# Side-chain requirements for a nanobody against a Clp protease subunit

The site on this Bacillaceae ATP-dependent Clp protease proteolytic subunit poses a problem of mixed chemistry. Aliphatic and aromatic side chains lie close to acidic, basic and amide groups, so a binder must cover nonpolar surface without stranding polar atoms. All structures and binding outcomes here are predictions from modeled complexes, not measurements.

Target sequence: MKKTLVVEYFSKIEDTLINQVILEIEKAAVNGFERVVLLIASTGGDTDAGIKGYNYLKSMIDKIQIITFNVGFVESAAISLYCGGEERYAVPTSHFLIHQARQNYSSYTVNKIKNEIKLIKENNKRSISVIKDNVVQSNRKVLEAYYAGTTLSPKEAENWGLINAQTNGIDDNYFKAIGSNYEYFSLYK

Starting nanobody (VHH): QVQLVESGGGLVQPGGSLRLSCAASGFAVRMRYMSWVRQAPGEGFEWVSSIRRSGKTEDGDSAKGRFTTSRDDAKNTLYLQMSNLQPEDTGVYYCATVHFNFVGYVISSWGQGTQVTVSS

Structure prediction before any mutation:
Amino acid sequence: MKKTLVVEYFSKIEDTLINQVILEIEKAAVNGFERVVLLIASTGGDTDAGIKGYNYLKSMIDKIQIITFNVGFVESAAISLYCGGEERYAVPTSHFLIHQARQNYSSYTVNKIKNEIKLIKENNKRSISVIKDNVVQSNRKVLEAYYAGTTLSPKEAENWGLINAQTNGIDDNYFKAIGSNYEYFSLYK
Amino acid sequence: QVQLVESGGGLVQPGGSLRLSCAASGFAVRMRYMSWVRQAPGEGFEWVSSIRRSGKTEDGDSAKGRFTTSRDDAKNTLYLQMSNLQPEDTGVYYCATVHFNFVGYVISSWGQGTQVTVSS
């Protein structure tokens, strides 16, 4: 029976919360934990934070088992975090939302607008790259879905290879696990 | 839709080797957690070996040091290389997809199996 840390990420993707996920996983690895189950329900947020989370989780695959679970929504920047799981699951009633980056402008100068457009394009490129590396769907269809703003059902996500399987992760088995050698950490806000 | 077809079993003498294959269709093996399980006559199922998305493998106690799980992503095929086979290794070997249920892993899909018989 693997010593397991359950982390609940039920917030927007922000740098401070991602840093806390990283800290808790580092502590778990040092303290003999063999597995992390990251439960995710998030509308997204900061692209850089999501990609940092993704890269960190990928860097840990030889040190601790990482499982990510969509327990409701995984949208936008949260998809990058979710893809950090070596095993990925979703409850049947959940969704994934793939869409392009958005930014509001309050500046009137042409040069500032040009720089912000360049940043958005770069963020889109990086987010698409994470998705492409973690699905079997063709690059063309990933691009089309990304720029169209596409909701995937768990069945569609499974067909894409984004998830391993649909599962009722919060059921009687989950409550049995909580009553055993599992430790629990919640990132809410 | 999801299909798993095992092959490569047969009769082998103690100390011998076999390579089992599992051809998959309807999904990509590189995107799933794949396992080999076996069933000896009159016994329950025993976990043999698993391979993760990363390619990292985990072995059950009876397979440790003797069996190697691998996959060919281009052929969508999982392999089990077995060496130093003993009579206790006799059984039907199954390729399976598994999923995590917080208590352990359960089989999602499996094939019909391939017979391995080790006798002198």
């Amino acid at each position: 029976m693997k010593k397991t840390l359950v982390v609940e990420y039920f917030s927007k993707i922000e740098d401070t919360l991602i840093n806390q996920v990283i800290l808790e996983i580092e502590k778990a690895a040092v303290n003999g934990f063999e597995r992390v189950v990251l439960l995710i329900a998030s509308t997204g947020g900061d692209t850089d934070a999501g990609i940092k989370g993704y890269n960190y989780l990928k860097s840990m695959i030889d040190k601790i088992q990482i499982i990510t679970f969509n327990v409701g929504f995984v949208e936008s920047a949260a998809i990058s975090l979710y893809c950090g799981g070596e095993e990925r699951y979703a409850v049947p009633t959940s969704h994934f939302l793939i869409h392009q980056a958005r930014q509001n402008y309050s500046s009137y100068t042409v040069n500032k607008i040009k720089n912000e457009i360049k940043l958005i394009k770069e963020n889109n490129k990086r987010s698409i790259s994470v998705i492409k590396d973690n699905v079997v769907q063709s690059n063309r269809k990933v691009l089309e879905a990304y720029y169209a703003g596409t909701t995937l059902s768990p069945k569609e996500a499974e067909n894409w290879g984004l998830i391993n399987a649909q599962t009722n992760g919060i059921d009687d088995n989950y409550f049995k696990a909580i009553g055993s050698n599992y430790e629990y950490f919640s990132l809410y806000k | 839709q999801v299909q798993l077809v095992e092959s490569g079993g047969g009769l082998v003498q103690p100390g011998g080797s076999l390579r089992l294959s599992c051809a998959a269709s309807g999904f990509a093996v590189r995107m799933r957690y794949m396992s080999w399980v076996r069933q000896a006559p009159g016994e329950g199922f025993e976990w043999v070996s698993s391979i993760r998305r990363s390619g990292k493998t985990e072995d059950g106690d009876s397979a440790k040091g003797r069996f190697t799980t691998s996959r060919d992503d281009a052929k969508n095929t999982l392999y089990l290389q077995m060496s130093n086979l003993q009579p206790e290794d006799t059984g039907v070997y199954y390729c399976a997809t598994v999923h995590f249920n917080f208590v352990g892993y359960v089989i999602s899909s499996w094939g019909q199996g391939t017979q391995v018989t080790v006798s002198s």

Numbering runs sequentially along each chain and follows no antibody scheme. Each step makes substitutions in the baseline, the best design so far, and is compared with it. Every substitution is in one of the binder's three antigen-binding loops, CDR1 to CDR3.

## The CDR3 flanks and the CDR1 contact patch

Step 1 introduces V98I in CDR3, which is predicted to perform about as well as the baseline. Valine and isoleucine both only graze target Y89, so the extra carbon apparently finds little to do. V98 stays.

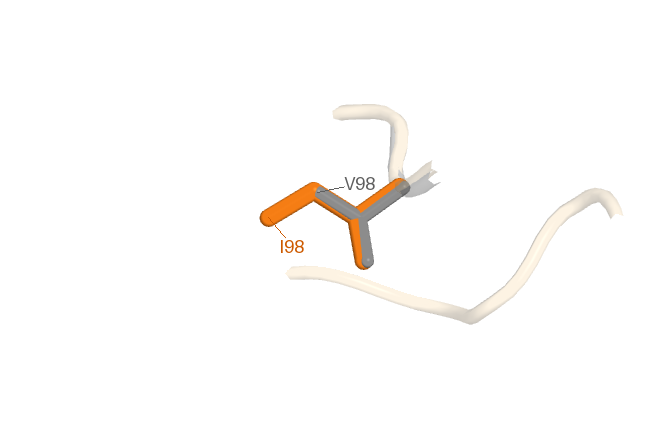
V98I, with no target residue near enough to draw; close-ups show the old side chain in gray, the new in orange and target residues in blue. These views use one predicted model apiece and draw its polar contacts as dashes; the description keeps to bonds found in a majority of the models.

In step 2, the predicted affinity with V103K trails that of the baseline. V103, in CDR3, has no stable contact, whereas lysine reaches target I170 and the binder shifts its pose. A charged side chain may be a poor partner for that nonpolar residue. The substitution is dropped.

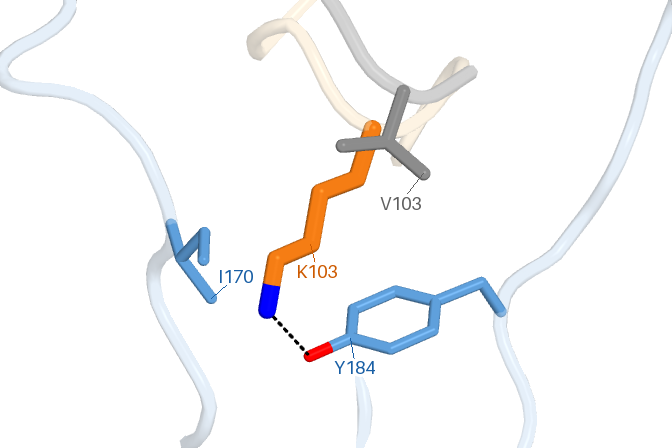
V103K with target I170 and Y184, the old binder superposed on the new pose.

In step 3, M31H in CDR1 strongly disfavors predicted binding. Methionine lies against target N134, V135, V136 and G161, but the histidine variant has no reliable placement on the target. This valine-lined patch probably prefers a nonpolar side chain to a polar imidazole. M31 is kept.

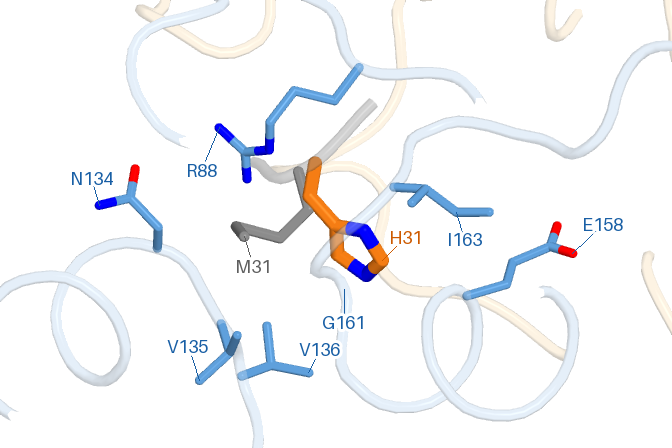
M31H with target N134, V135, V136 and G161.

Step 4 introduces Y105R in CDR3, which is predicted to underperform the baseline by a wide margin. Tyrosine hydrogen-bonds to target Q65 and E87 and rests against E87. With arginine, the complex cannot be modeled with confidence. Although arginine could in principle pair with a glutamate, the site seems to need tyrosine's flat ring and hydroxyl, and Y105 remains.

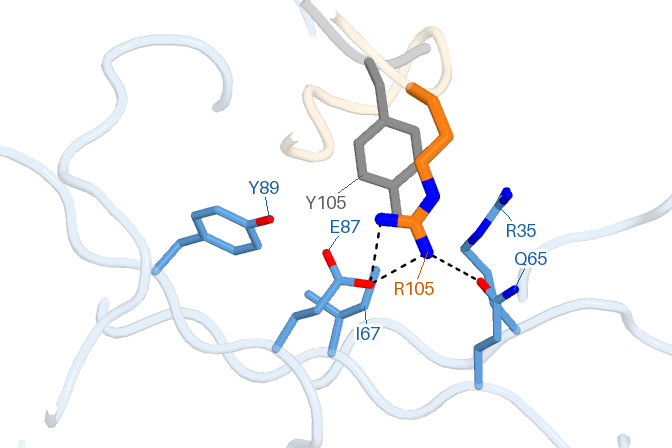
Y105R with target R35, Q65, I67, E87 and Y89.

## CDR2 and the middle of CDR3

In step 5, the predicted affinity with S54L/V103I roughly equals that of the baseline. In CDR2, L54 trades serine's side-chain and backbone hydrogen bonds to target E86 for contact with target I61. I103 newly touches target N173, while binder R53 loses its hydrogen bonds to target G161 and N164. Added packing may offset lost polar contacts. Neither substitution is adopted.

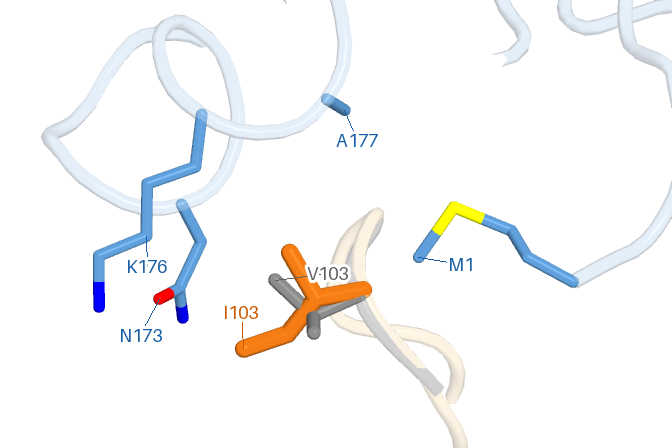
V103I with target M1, N173, K176 and A177.

In step 6, V103F/Y105L in CDR3 strongly disfavors predicted binding, and no dependable pose emerges. Leucine cannot reproduce the side-chain hydrogen bonds of Y105 to target Q65 and E87, and phenylalanine adds bulk where valine had no lasting contact. Losing tyrosine is a plausible cause given step 4, but the two effects cannot be separated. Both are discarded.

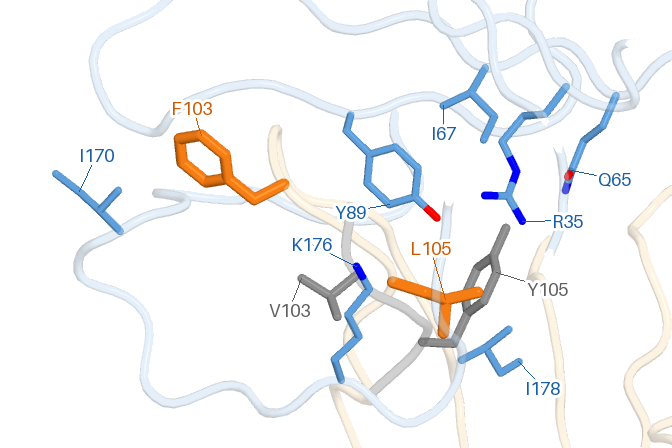
V103F/Y105L with target Q65, I67, Y89, I170 and K176.

Step 7 introduces N101D in CDR3, which is predicted to outperform the baseline. Asparagine has no persistent contact, whereas D101 forms a backbone hydrogen bond with N173 in a target helix. Binder F102 also gains packing with target Y182, and V103 with target A177. These gains suggest that aspartate helps seat the whole loop. N101D enters the baseline.

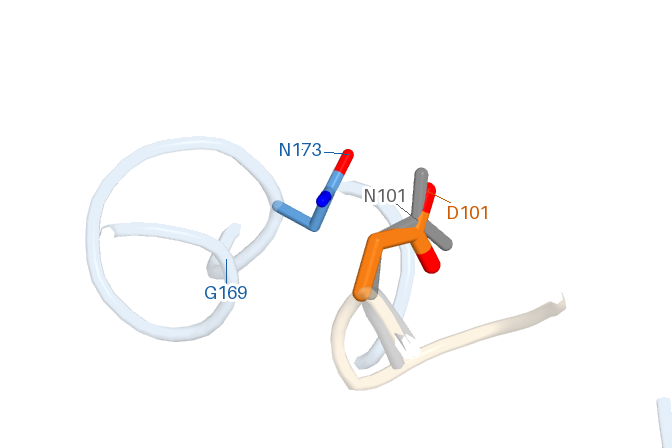
N101D with target G169 and N173.

In step 8, the predicted affinity with Y33T/R53Y falls below that of the baseline. In CDR1, T33 hydrogen-bonds to target E87 where tyrosine leaned against it. In CDR2, Y53 keeps contact with target E86 and removes a positive charge near target R88, but forfeits arginine's hydrogen bonds to target N164 and the G161 backbone. That loss may outweigh the gains, though neither substitution is tested alone. The pair is rejected.

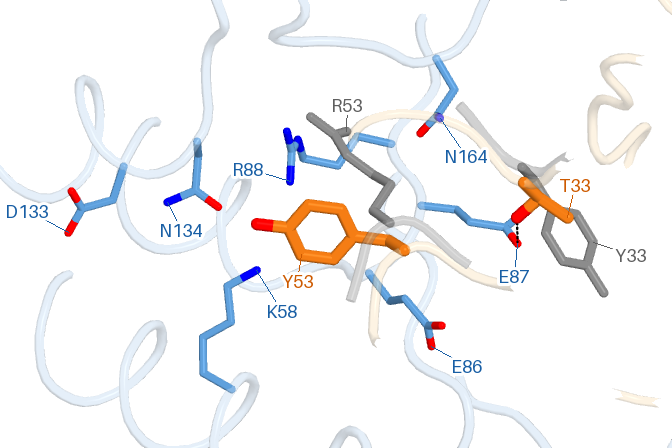
Y33T/R53Y with target E86, E87, R88 and N164.

In step 9, R32K in CDR1 favors predicted binding. Like arginine, lysine forms a salt bridge with target E158 and both touches target N164 and hydrogen-bonds to its backbone. The unchanged contacts do not explain the improvement. K32 is carried forward.

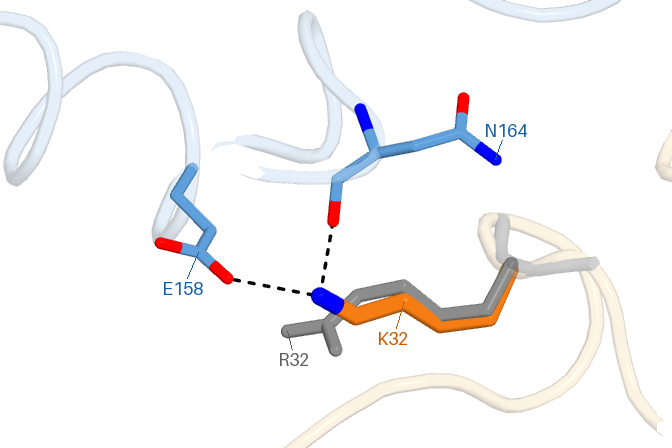
R32K with target E158 and N164.

## CDR3 along the target's strands and helix

Step 10 introduces F102V in CDR3, which is predicted to underperform the baseline severely. Phenylalanine nestles among target V6, V37, I170, N173, Y174, A177 and Y182, with a backbone hydrogen bond to Y182. The valine variant has no trustworthy pose, probably because so short a side chain leaves this largely hydrophobic pocket unfilled. F102 stays.

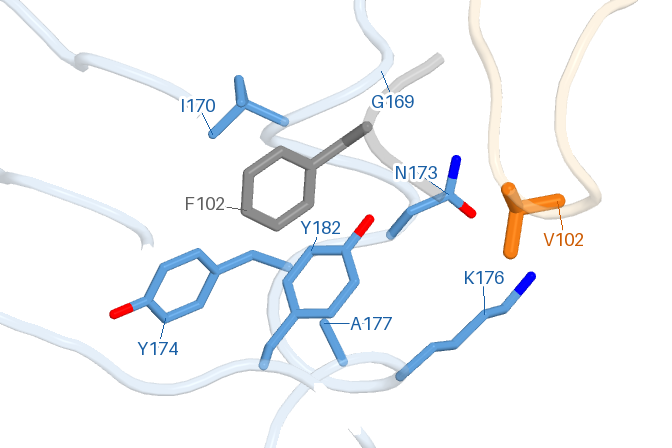
F102V with target I170, N173, Y174, A177 and Y182, the variant superposed on the earlier design's pose.

In step 11, the predicted affinity with R52M/F100P lies far below that of the baseline, and the binder's placement is uncertain. Methionine cannot keep the salt bridge from CDR2 R52 to target E86. Proline removes the CDR3 ring that covers target R35, V37, I67, F69 and Y89, and it lacks the backbone NH that may be needed to bond with Y89. Either loss could suffice, and neither substitution is kept.

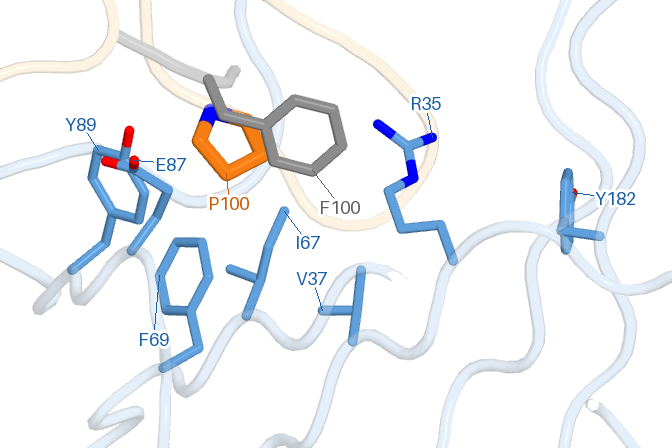
F100P with target R35, V37, I67, F69 and Y89.

In step 12, H99N/G104E in CDR3 favors predicted binding. N99 preserves histidine's contact with target Y89, while E104 forms a salt bridge with target K176 where glycine had no stable partner. Binder V103 gains contact with K176 too, although F102 loses target N173 and Y174. The new charge pair is an attractive explanation, but is not isolated. Both substitutions join the baseline.

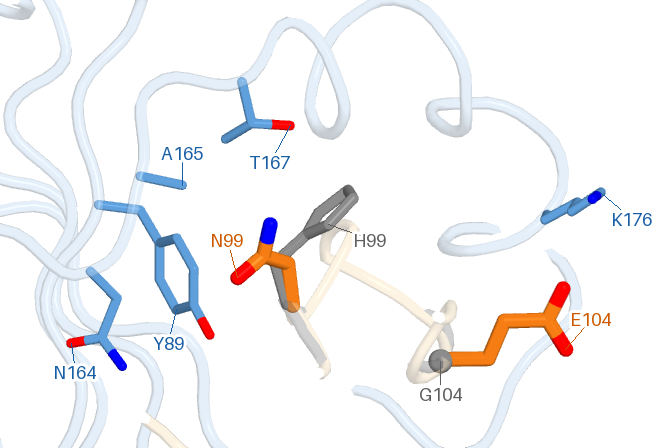
H99N/G104E with target Y89, A165, T167 and K176.

Step 13 introduces Y33T/D101N/Y105P, which is predicted to fall far short of the baseline and yields no credible pose. Y33 only brushes target E87 and N164, but D101 bonds to target N173 through backbone and side chain, and Y105 bonds to target Q65 and E87. Reversing step 7 and removing the tyrosine at 105 are both plausible costs, and proline may also distort CDR3. All three are discarded.

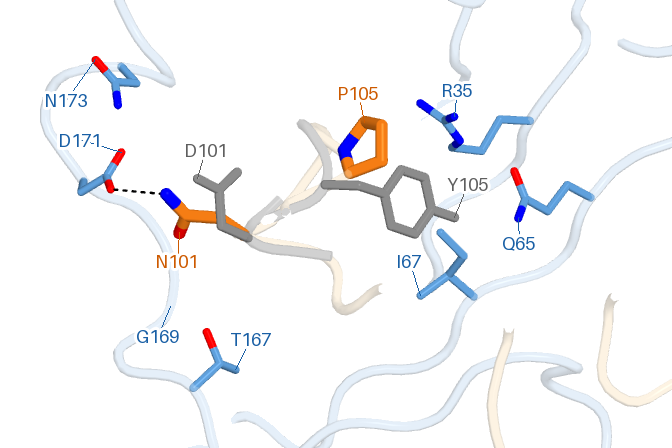
D101N/Y105P with target R35, Q65, I67 and N173.

## CDR1 and the pocket at binder position 102

In step 14, the predicted affinity with M31F/K32R trails that of the baseline by a large margin. F31 retains methionine's contacts with target V135, V136 and G161. R32 keeps the bond to the target N164 backbone and lies against that residue, but lacks the salt bridge to target E158. Binder R52 also loses packing with target E86, and S54 a hydrogen bond to it. The reversal of step 9 may contribute, though its share is unknown. The baseline is unchanged.

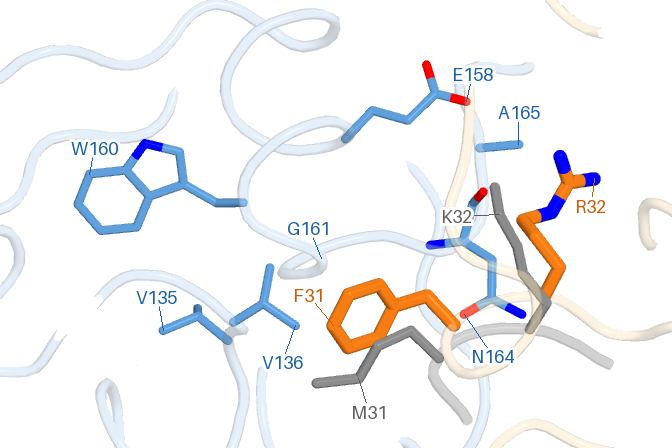
M31F/K32R with target V135, V136, E158, G161 and N164.

In step 15, F102Y in CDR3 disfavors predicted binding. Tyrosine keeps the backbone bond to target Y182 and contact with I170, but its ring leaves target V6, V37, A177 and Y182 for F69, T167, G169 and Y174. Binder D101 loses its backbone bond to target N173, and V103 loses target K176 and A177. The hydroxyl seems to displace the ring and unsettle the loop, so F102 is retained.

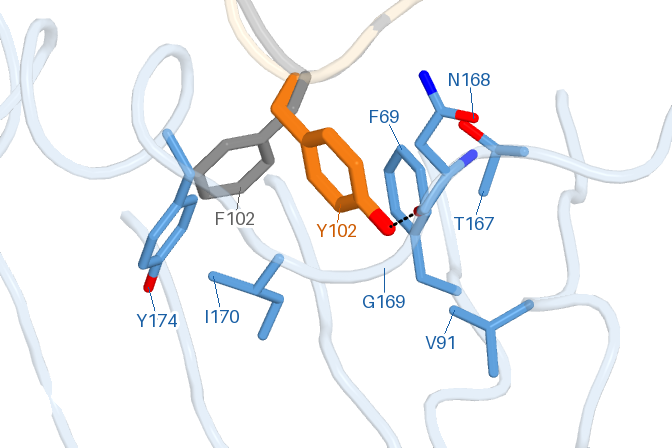
F102Y with target F69, T167, G169, I170 and Y174.

Step 16 introduces V29F/M31F/Y33K in CDR1, which is predicted to outperform the baseline. Position 29 has no stable contact before or after, and K33, like tyrosine, only skims target E87. F31 covers methionine's patch and adds target N134 and a backbone hydrogen bond with target N164. In CDR2, R52 gains a bond to the target I61 backbone, and S54 touches I61. Meanwhile, binder K32 loses its salt bridge to target E158, and K32 and R53 lose hydrogen bonds to N164. No single substitution can be credited, and the contrast with step 14 suggests that the effect of F31 depends on its neighbors. All three are adopted.

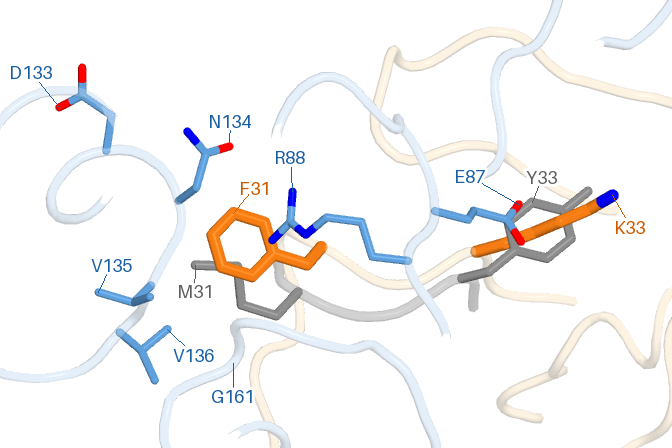
M31F/Y33K with target E87, N134, V135, V136 and G161.

## The assembled interface

The best design overall carries V29F/M31F/R32K/Y33K/H99N/N101D/G104E. It is predicted to bind far better than the starting nanobody, and its interface is modeled with confidence.

Final sequence: QVQLVESGGGLVQPGGSLRLSCAASGFAFRFKKMSWVRQAPGEGFEWVSSIRRSGKTEDGDSAKGRFTTSRDDAKNTLYLQMSNLQPEDTGVYYCATVNFDFVEYVISSWGQGTQVTVSS

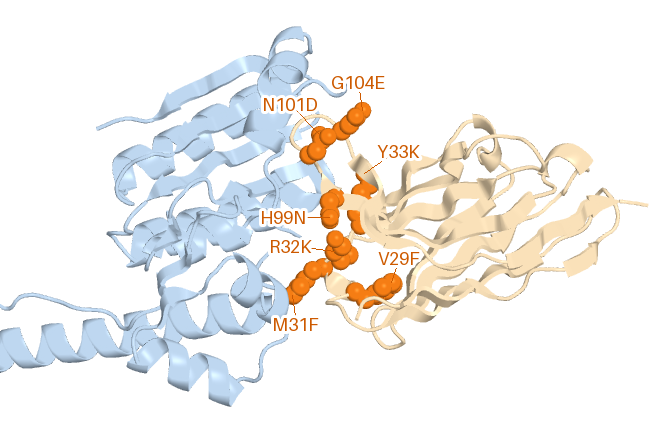
The final complex, with the target in pale blue, the binder in pale orange and side chains that differ from the start as orange spheres.

The predictions favor an interface built around three aromatic CDR3 residues. Binder F102 fills the pocket between the target's strands and helix, where valine appears too small and tyrosine ill-fitting. Y105 supplies a ring and hydrogen bonds at target Q65 and E87, and every variant lacking it fares far worse. F100 covers target V37, I67, F69 and Y89, although it is never replaced alone. Around this core, the models favor aspartate at binder position 101 beside target N173 and, less certainly, glutamate at 104 opposite target K176.

In CDR1, the predictions favor methionine, or phenylalanine with suitable neighbors, at position 31 against target V135 and V136. Lysine is preferred to arginine at 32, though its salt bridge is absent from the best design. In CDR2, that design retains R52 and R53 beside target E86. Beyond disturbing the aromatic core, the predictions advise against histidine at 31, lysine at 103, and the combinations that place proline in CDR3.